Q: The target is an IrrE N-terminal-like domain-containing protein from Clostridium, possibly just one domain of it: MNIKQEKRARNWAYEKLIGIVELINAYKKGVQDKHELADYLGVTEVFLEEAISYYHSKYGVNYRIDNYVVYFDPLAILEIF

The starting binder is an antibody Fv: VH: QVQLQQSGAELVKPGASVKLSCKASGYTFTDHPIYWVKQRPGQGLEWIGEIKPKNGKANFNEKFKSKATLTVDKSSSTAYMQLSSLTSEDSAVYYCTRPGINDYWGQGTLVTVSA VL: DIQMTQSPASLSVSVGETVTITCRASENIIYYLAWYQQKQGKSPQLLVYAAMILADGVPSRFSGSGSGTQYSLKINSLQSEDFGSYYCQHKTRGTSTFGGGTKLEIK

Folding the sequences together gives this model.
């Protein structure tokens, strides 16, 4: 497997295991601590940090969906009323 | 099109009370809070408080807790602010606003407190 | 209540210049920061929400930045219609505070 294929497989795993919608769902349940968030998602803190960094490179500083804004560095989920 | 239509100017005497209205249209009234904001002539903006139309609960800036009372009438999609024990310091323009991704402001109501 | 310290209180600048206005919050406000422009005799108009996101119809010469307790509004290549007053606002569920304002005047 070459370097490009390894990166695509890793990026697929980030999106498969840590969806942006699931980050918002964790926020709705009051999960905000990185340790609790990793537990909620069923991943390690290292994998979570890598996934957030991936989303930062993919979407830039933030991502807006519905009435939520997700900032990636540092991770924050804002609800806009 | 979202609109917040405020009641007309008020000329009132010290010690009296006044009730200002803010009629909302163009959106689901119970989905958003209503903020009230004070601006004295030549001065900045002061947040007075908010009311949530869904349950009628209000929160206030500590400065205004004893001055302002916030209510809503869901059936008419109207928010109200009553200002009590008026003094010259209460002479200002008062705005209602609906915060959100698209922020909407009423046109303001001028209150003049004069003997 | 959260305190918002806005600076400078006033600026005298020429068309074409770049302006930066800052707000400092007394505690971390986690991007819950808005910027407003107010022309004399008018209601305030939203420029930026969630610290960095431009409101609809706002020219790209406006930009917001910052995180934590420190936030800024930048106006590149100032236009004649940009003169007026500017306010930052912290707003979340149940609470809000405005900064003291910045009056932007033509030099």
């Amino acid at each position: 497997m070459n370097i490009k294929q390894e990166k695509r497989a890793r990026n697929w795993a980030y999106e498969k295991l840590i969806g942006i919608v699931e980050l918002i769902n964790a926020y709705k349940k009051g999960v905000q601590d990185k340790h609790e968030l990793a537990d909620y998602l069923g991943v390690t803190e290292v994998f979570l940090e890598e996934a957030i960094s991936y989303y930062h490179s993919k979407y830039g500083v933030n991502y807006r969906i519905d009435n939520y804004v997700v900032y990636f560095d540092p991770l924050a989920i804002l609800e806009i009323f | 099109q979202v609109q917040l239509q405020q009641s007309g100017a008020e000329l009132v005497k010290p010690g009296a009370s006044v009730k200002l209205s803010c009629k909302a249209s163009g959106y689901t009234f119970t989905d958003h809070p209503i903020y009230w904001v004070k601006q004295r002539p030549g001065q900045g903006l002061e947040w007075i408080g908010e009311i949530k139309p869904k349950n009628g609960k209000a929160n206030f800036n500590e400065k205004f807790k004893s001055k302002a009372t916030l209510t809503v009438d869901k059936s008419s999609s109207t928010a109200y602010m009553q200002l009590s024990s008026l003094t010259s310091e209460d002479s200002a323009v008062y705005y209602c606003t609906r915060p959100g991704i698209n922020d909407y402001w009423g046109q303001g109501t001028l209150v003049t407190v004069s003997a | 209540d959260i305190q918002m310290t806005q600076s400078p209180a006033s600026l005298s600048v020429s068309v074409g210049e770049t302006v930066t206005i800052t707000c400092r919050a007394s505690e971390n406000i986690i991007y819950y920061l808005a910027w407003y422009q107010q022309k004399q005799g008018k209601s305030p108009q939203l420029l930026v929400y969630a610290a960095m996101i431009l409101a609809d119809g706002v020219p790209s010469r406006f930009s917001g930045s910052g995180s934590g307790t420190q936030y800024s509004l930048k106006i590149n290549s100032l236009q004649s219609e940009d003169f007026g007053s500017y306010y930052c606002q912290h707003k979340t569920r149940g609470t809000s505070t405005f900064g003291g304002g910045t009056k932007l005047e033509i030099k």

Where do they meet?

A: Along strands and loops near the target's C-terminus. Binder residues carry HC or LC for heavy or light chain, unprefixed residues are the target's, and numbering runs sequentially along each chain. Nothing is measured in a lab: structures and outcomes alike are computed predictions.

HC P33 rests against F81, and HC I101 against I80. LC Y31 contacts Y71, A76 and L78 and hydrogen-bonds to the D73 backbone, while LC Y32 meets L78 and the E79 backbone. LC Y49 hydrogen-bonds to R64, and the LC A50 backbone to Y71. LC M52 lies against Y71, LC I53 against V69, and LC R93 touches F81 and forms a salt bridge with E79.

Q: How does a design with HC G100R and LC Y49R fare against the start?

A: Far worse, by prediction. HC G100 in CDR-H3 only grazes I80 and F81, while framework residue LC Y49 bonds to R64. The variant has no reliable pose. An arginine facing R64 could be repelled, but either swap may be responsible.

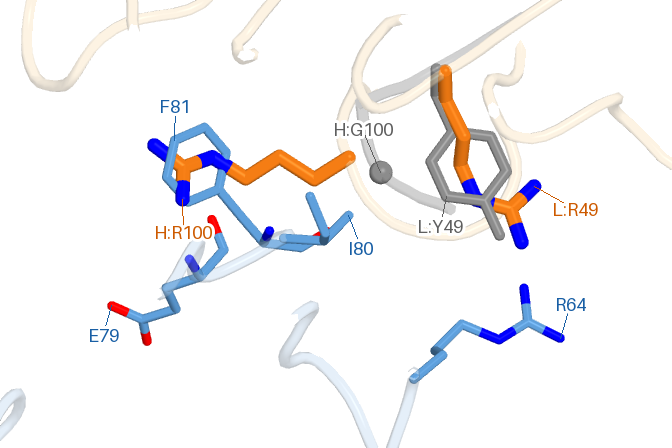
HC G100R and LC Y49R are overlaid on the earlier pose near R64, I80 and F81, with old side chains gray, new ones orange and target residues blue. Here and below, any dashes link polar atoms that lie close in one sampled model; the discussion ignores those that don't recur across predictions.

Q: Do HC G100P and LC Y31I improve or worsen binding?

A: They worsen predicted binding greatly, leaving the pose uncertain. Isoleucine in CDR-L1 lacks the ring and hydroxyl that tyrosine offers Y71, D73, A76 and L78, and proline may distort CDR-H3. The two effects cannot be separated.

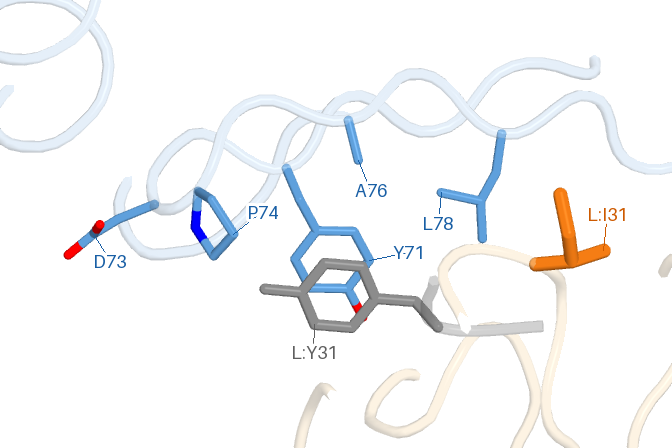
LC Y31I is overlaid on the earlier pose beside Y71, D73, A76 and L78.

Q: Does LC I30P weaken or strengthen the grip?

A: It weakens the modelled grip, so the start remains the running best. This CDR-L1 isoleucine only brushes A76 and L78, yet the variant cannot be placed reliably. Proline may bend the loop carrying LC Y31 and LC Y32.

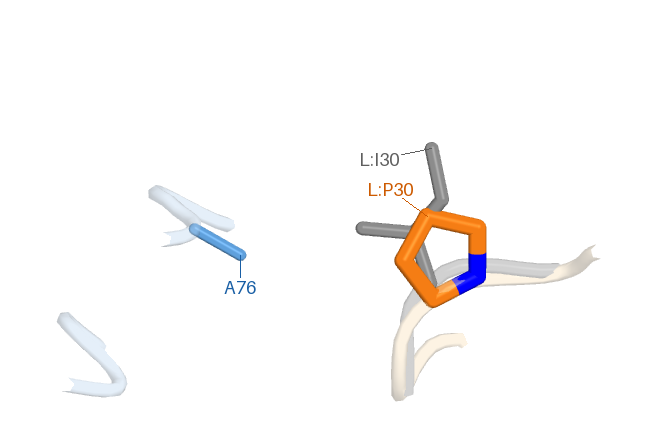
LC I30P is shown beside A76.

Q: How do HC I101W and LC I53N fare together?

A: Better, by prediction, and both enter the running best. Where isoleucine meets only I80, HC W101 spreads across R64, N67, V69, I80 and F81 and hydrogen-bonds to the D66 backbone. In CDR-L2, LC N53 trades a nonpolar contact with V69 for a hydrogen bond to N62. HC H32 also gains contact with F81, LC R93 loses it, and LC Y49 settles against R64. The broad indole plausibly suits this partly hydrophobic patch, and the amide its polar partner, though neither swap can take sole credit.

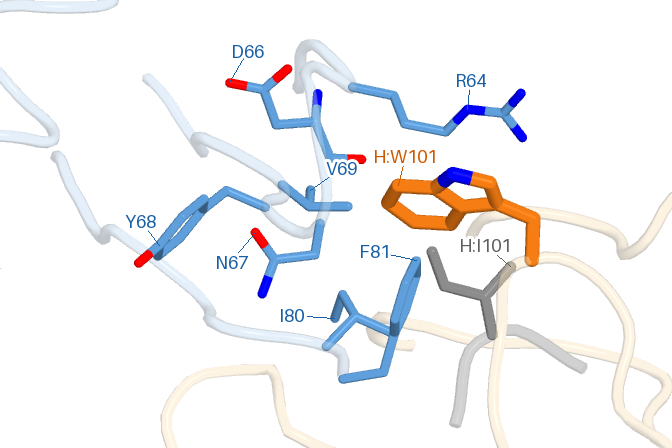
HC I101W is shown among R64, D66, N67, V69, I80 and F81.

Q: Do HC D31S and LC A50S improve or worsen binding?

A: They worsen computed binding sharply, with no dependable pose. HC D31 in CDR-H1 hardly reaches F81, whereas LC A50 in CDR-L2 sits against V69 and bonds to Y71 through its backbone. A hydroxyl may be unwelcome beside V69, but this pair does not isolate that.

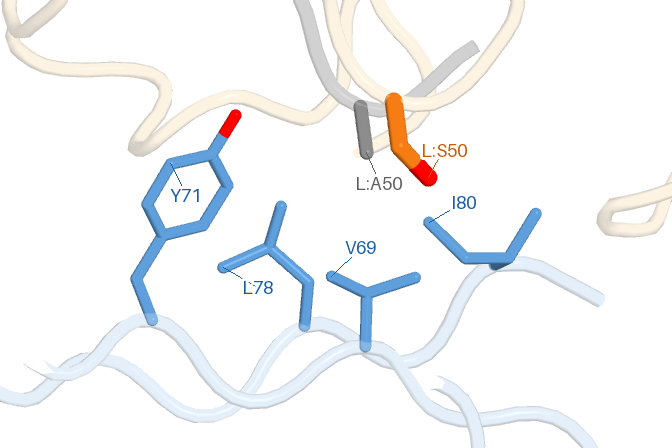
LC A50S is overlaid on the earlier pose among V69, Y71, L78 and I80.

Q: Does LC A50V alone loosen or tighten the grip?

A: It loosens the predicted grip considerably. Valine keeps the backbone bond to Y71 but contacts L78 and I80 instead of V69. LC M52 gains V61, while HC H32 and HC W101 both lose F81, and the tryptophan loses its D66 bond. The extra bulk seems to shift the binder at the heavy chain's expense.

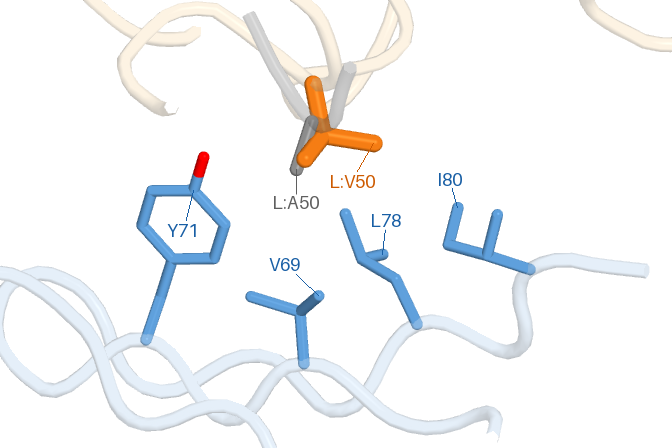
LC A50V is shown with V69, Y71, L78 and I80.

Q: How does HC Y35D with LC M52I compare with the running best?

A: It fares better in the prediction, and both swaps carry forward. HC Y35 in CDR-H1 skims I80, and the aspartate makes no lasting target contact. In CDR-L2, LC I52 rests on V61, whereas methionine rests on Y71. A compact, branched hydrophobe may fit V61 well, but the heavy-chain swap could also contribute.

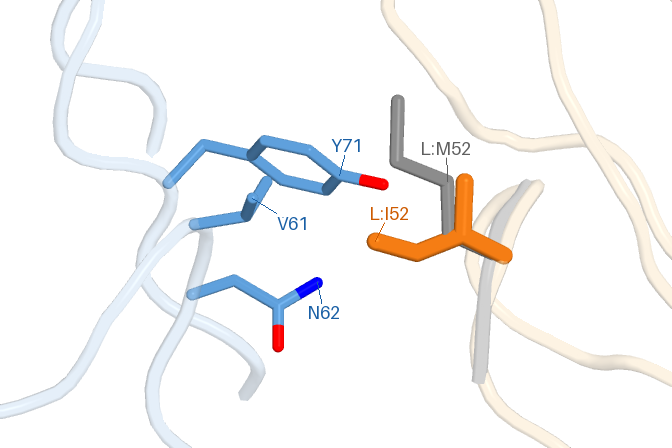
LC M52I is shown near V61, N62 and Y71.

Q: Does LC Y32R improve or worsen binding?

A: It improves predicted binding and joins the running best. This CDR-L1 position keeps its L78 contact, while its hydrogen bond moves from the backbone of E79 to that of I77. Arginine's long stem can lie along leucine while its tip donates to a carbonyl, which may explain the gain despite HC W101 losing its D66 bond.

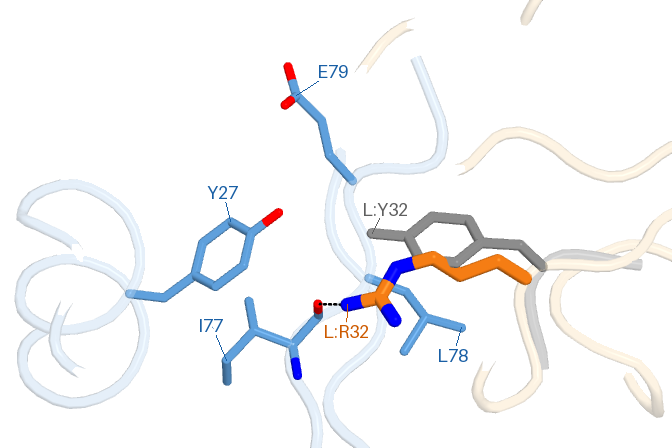
LC Y32R is shown with Y27, I77, L78 and E79.

Q: Do HC G100Y and LC I30L weaken or strengthen the grip?

A: They weaken the expected grip severely, and no trustworthy pose emerges. HC G100 only grazes F81, and LC I30 only grazes A76 and L78, so lost contacts explain little. Crowding or altered loop shape is possible.

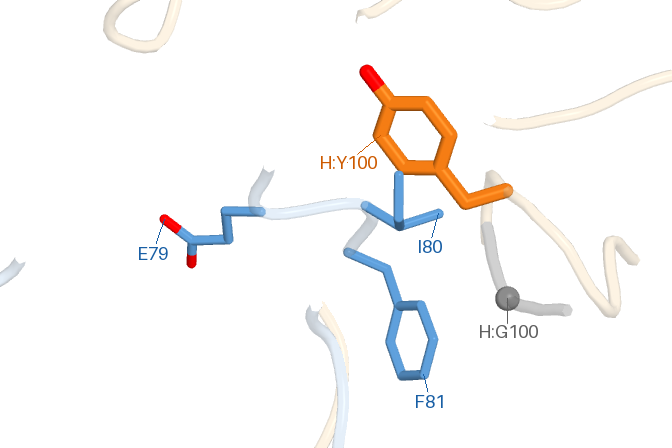
HC G100Y is overlaid on the earlier pose near E79, I80 and F81.

Q: How does LC A50P fare?

A: Far worse in the model, with the pose unresolved. Alanine touches V69 and bonds to Y71 through its backbone. Proline adds bulk, removes the backbone NH and restricts the turn, any of which could spoil that fit.

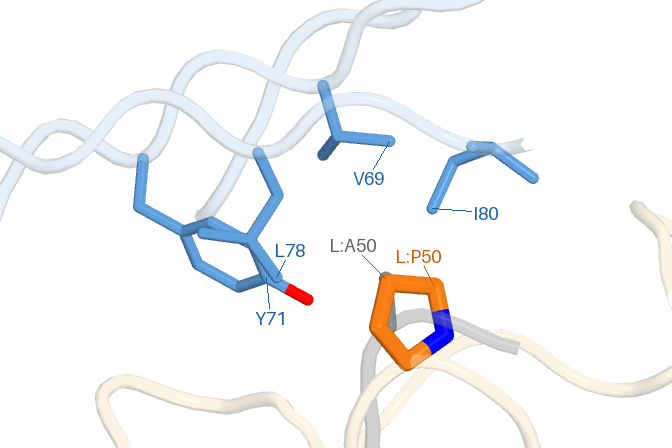
LC A50P is shown among V69, Y71, L78 and I80.

Q: Does LC N53G help or hurt binding?

A: It hurts predicted binding badly. Asparagine hydrogen-bonds to N62, while glycine holds no stable contact. That suggests the bond matters, although glycine may also make CDR-L2 too flexible.

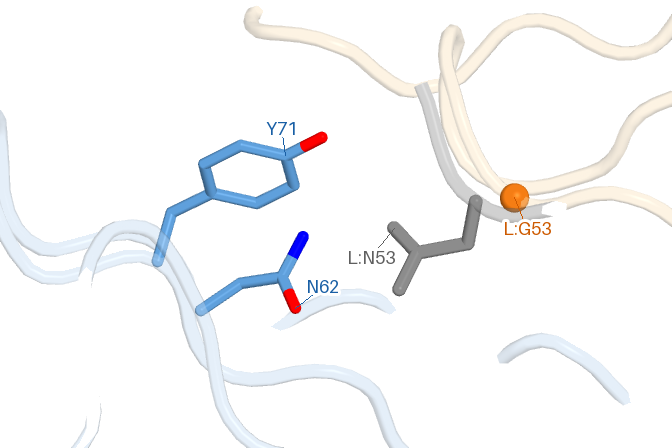
LC N53G is shown near N62 and Y71.

Q: What do HC P33E and LC N53S do to the grip?

A: They weaken the computed grip greatly, leaving no clear pose. Glutamate puts a charge where the CDR-H1 proline lies against F81, and serine may be too short to reach N62. Either could account for the loss.

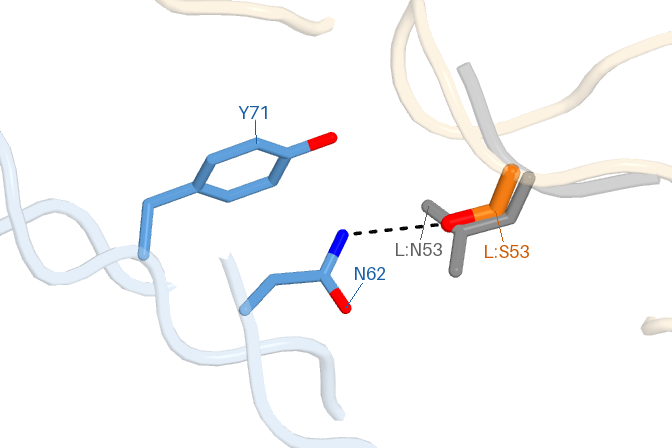
LC N53S is shown beside N62 and Y71.

Q: How does the design with HC G100K and LC I52L fare?

A: Far worse, by prediction, and its placement is uncertain. Lysine adds a long charged chain where glycine just brushes F81, and leucine moves the branch point of the side chain touching V61. Every design replacing HC G100 so far does much worse, but each carries a second swap.

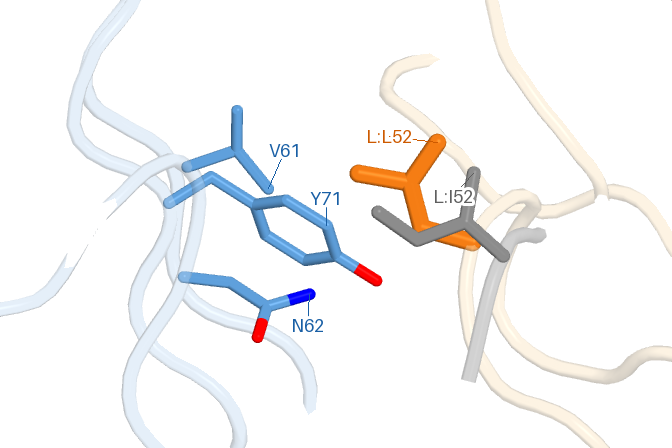
LC I52L is shown with V61, N62 and Y71.

Q: Do HC W101L and LC R32T improve or worsen binding?

A: They worsen modelled binding substantially. Leucine retains only R64 from the tryptophan's broad patch, and threonine loses the I77 backbone bond and scarcely reaches L78. HC H32 also leaves F81, and a salt bridge that the running best makes between HC K52 and E79 disappears. Both replacements appear too small to span the same surfaces.

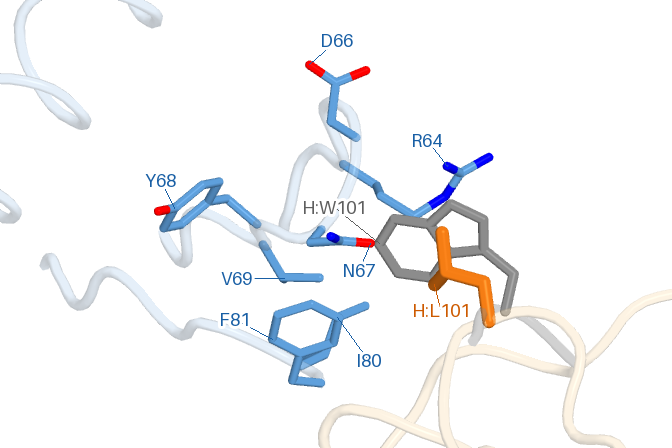
HC W101L is shown among R64, N67, V69, I80 and F81.

Q: Do HC P33F and LC A51D strengthen or weaken the grip?

A: They weaken the predicted grip drastically, without a credible pose. HC P33 rests on F81, and LC A51 in CDR-L2 lightly touches Y71. Phenylalanine might crowd F81, or aspartate might be costly to bury near Y71.

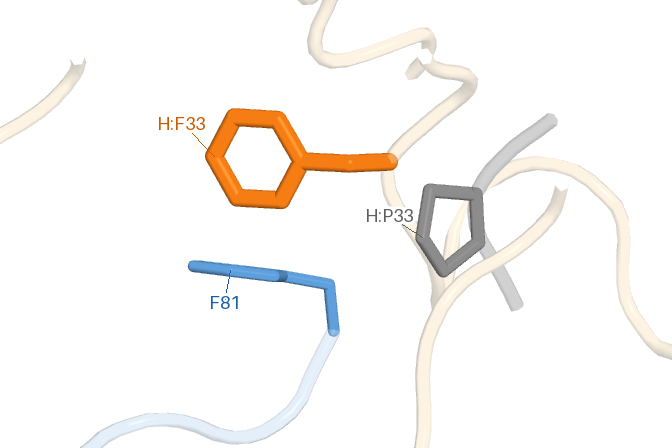
HC P33F is shown beside F81.

Q: How do LC A50D and LC N53H fare against the running best?

A: Far worse in the prediction, again with no settled pose. Aspartate brings charge and bulk to alanine's spot by V69 and Y71, and histidine may not reproduce asparagine's bond to N62. Their separate shares are unknown.

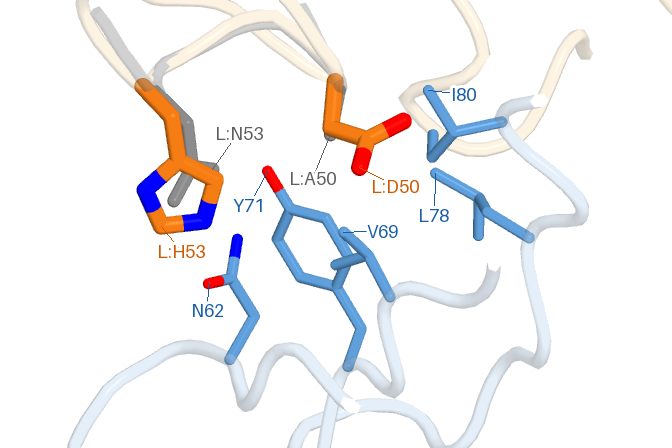
LC A50D and LC N53H are overlaid on the earlier pose near N62, V69, Y71, L78 and I80.

Q: Does LC Y49S improve or worsen binding?

A: It worsens expected binding greatly. This framework tyrosine hydrogen-bonds to R64 and lies against R64, V69 and I80, while serine keeps none of that. The HC K52 salt bridge to E79 also goes. HC W101 and LC Y31 regain bonds to the D66 and D73 backbones respectively, apparently too little to compensate.

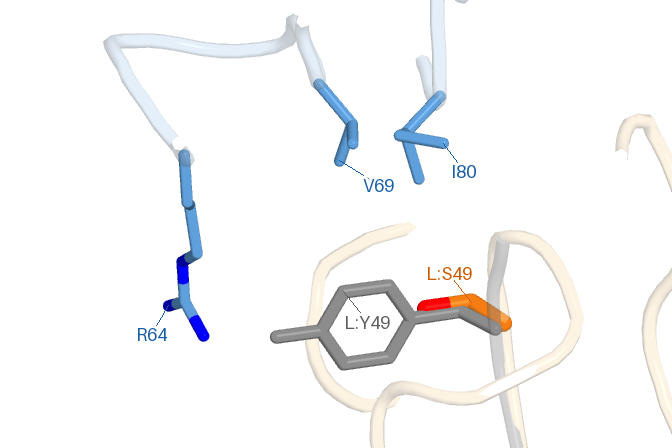
LC Y49S is shown with R64, V69 and I80.

Q: Which design comes out best overall?

A: The one carrying HC Y35D, HC I101W, LC Y32R, LC M52I and LC I53N. It is predicted to be far better than the start, with a confidently modelled interface: VH: QVQLQQSGAELVKPGASVKLSCKASGYTFTDHPIDWVKQRPGQGLEWIGEIKPKNGKANFNEKFKSKATLTVDKSSSTAYMQLSSLTSEDSAVYYCTRPGWNDYWGQGTLVTVSA VL: DIQMTQSPASLSVSVGETVTITCRASENIIYRLAWYQQKQGKSPQLLVYAAINLADGVPSRFSGSGSGTQYSLKINSLQSEDFGSYYCQHKTRGTSTFGGGTKLEIK

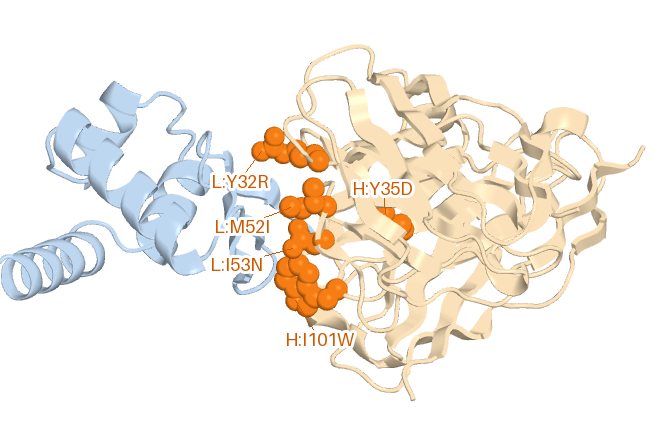
The whole final complex is shown with the target pale blue, the binder pale orange and side chains that differ from the start as orange spheres.

Q: What does this target want from a binder?

A: The predictions favor aromatic cover over R64, V69 and I80, supplied by LC Y49 and HC W101, with the tryptophan extending to N67 and F81. Around that patch they favor polar groups with enough reach: LC R32 to the I77 backbone, LC N53 to N62 and HC K52 to E79. HC H32 and HC P33 against F81, LC Y31 against Y71 and the branched LC I52 against V61 complete the interface. The gains with HC W101 and LC I52 are seen only alongside other swaps.

They also favor keeping LC A50 small and nonpolar, since even valine is costly there. Avoid proline at LC positions 30 and 50, and avoid trimming LC Y49 or LC N53. HC G100 is probably best left as glycine, though that inference rests on paired swaps alone.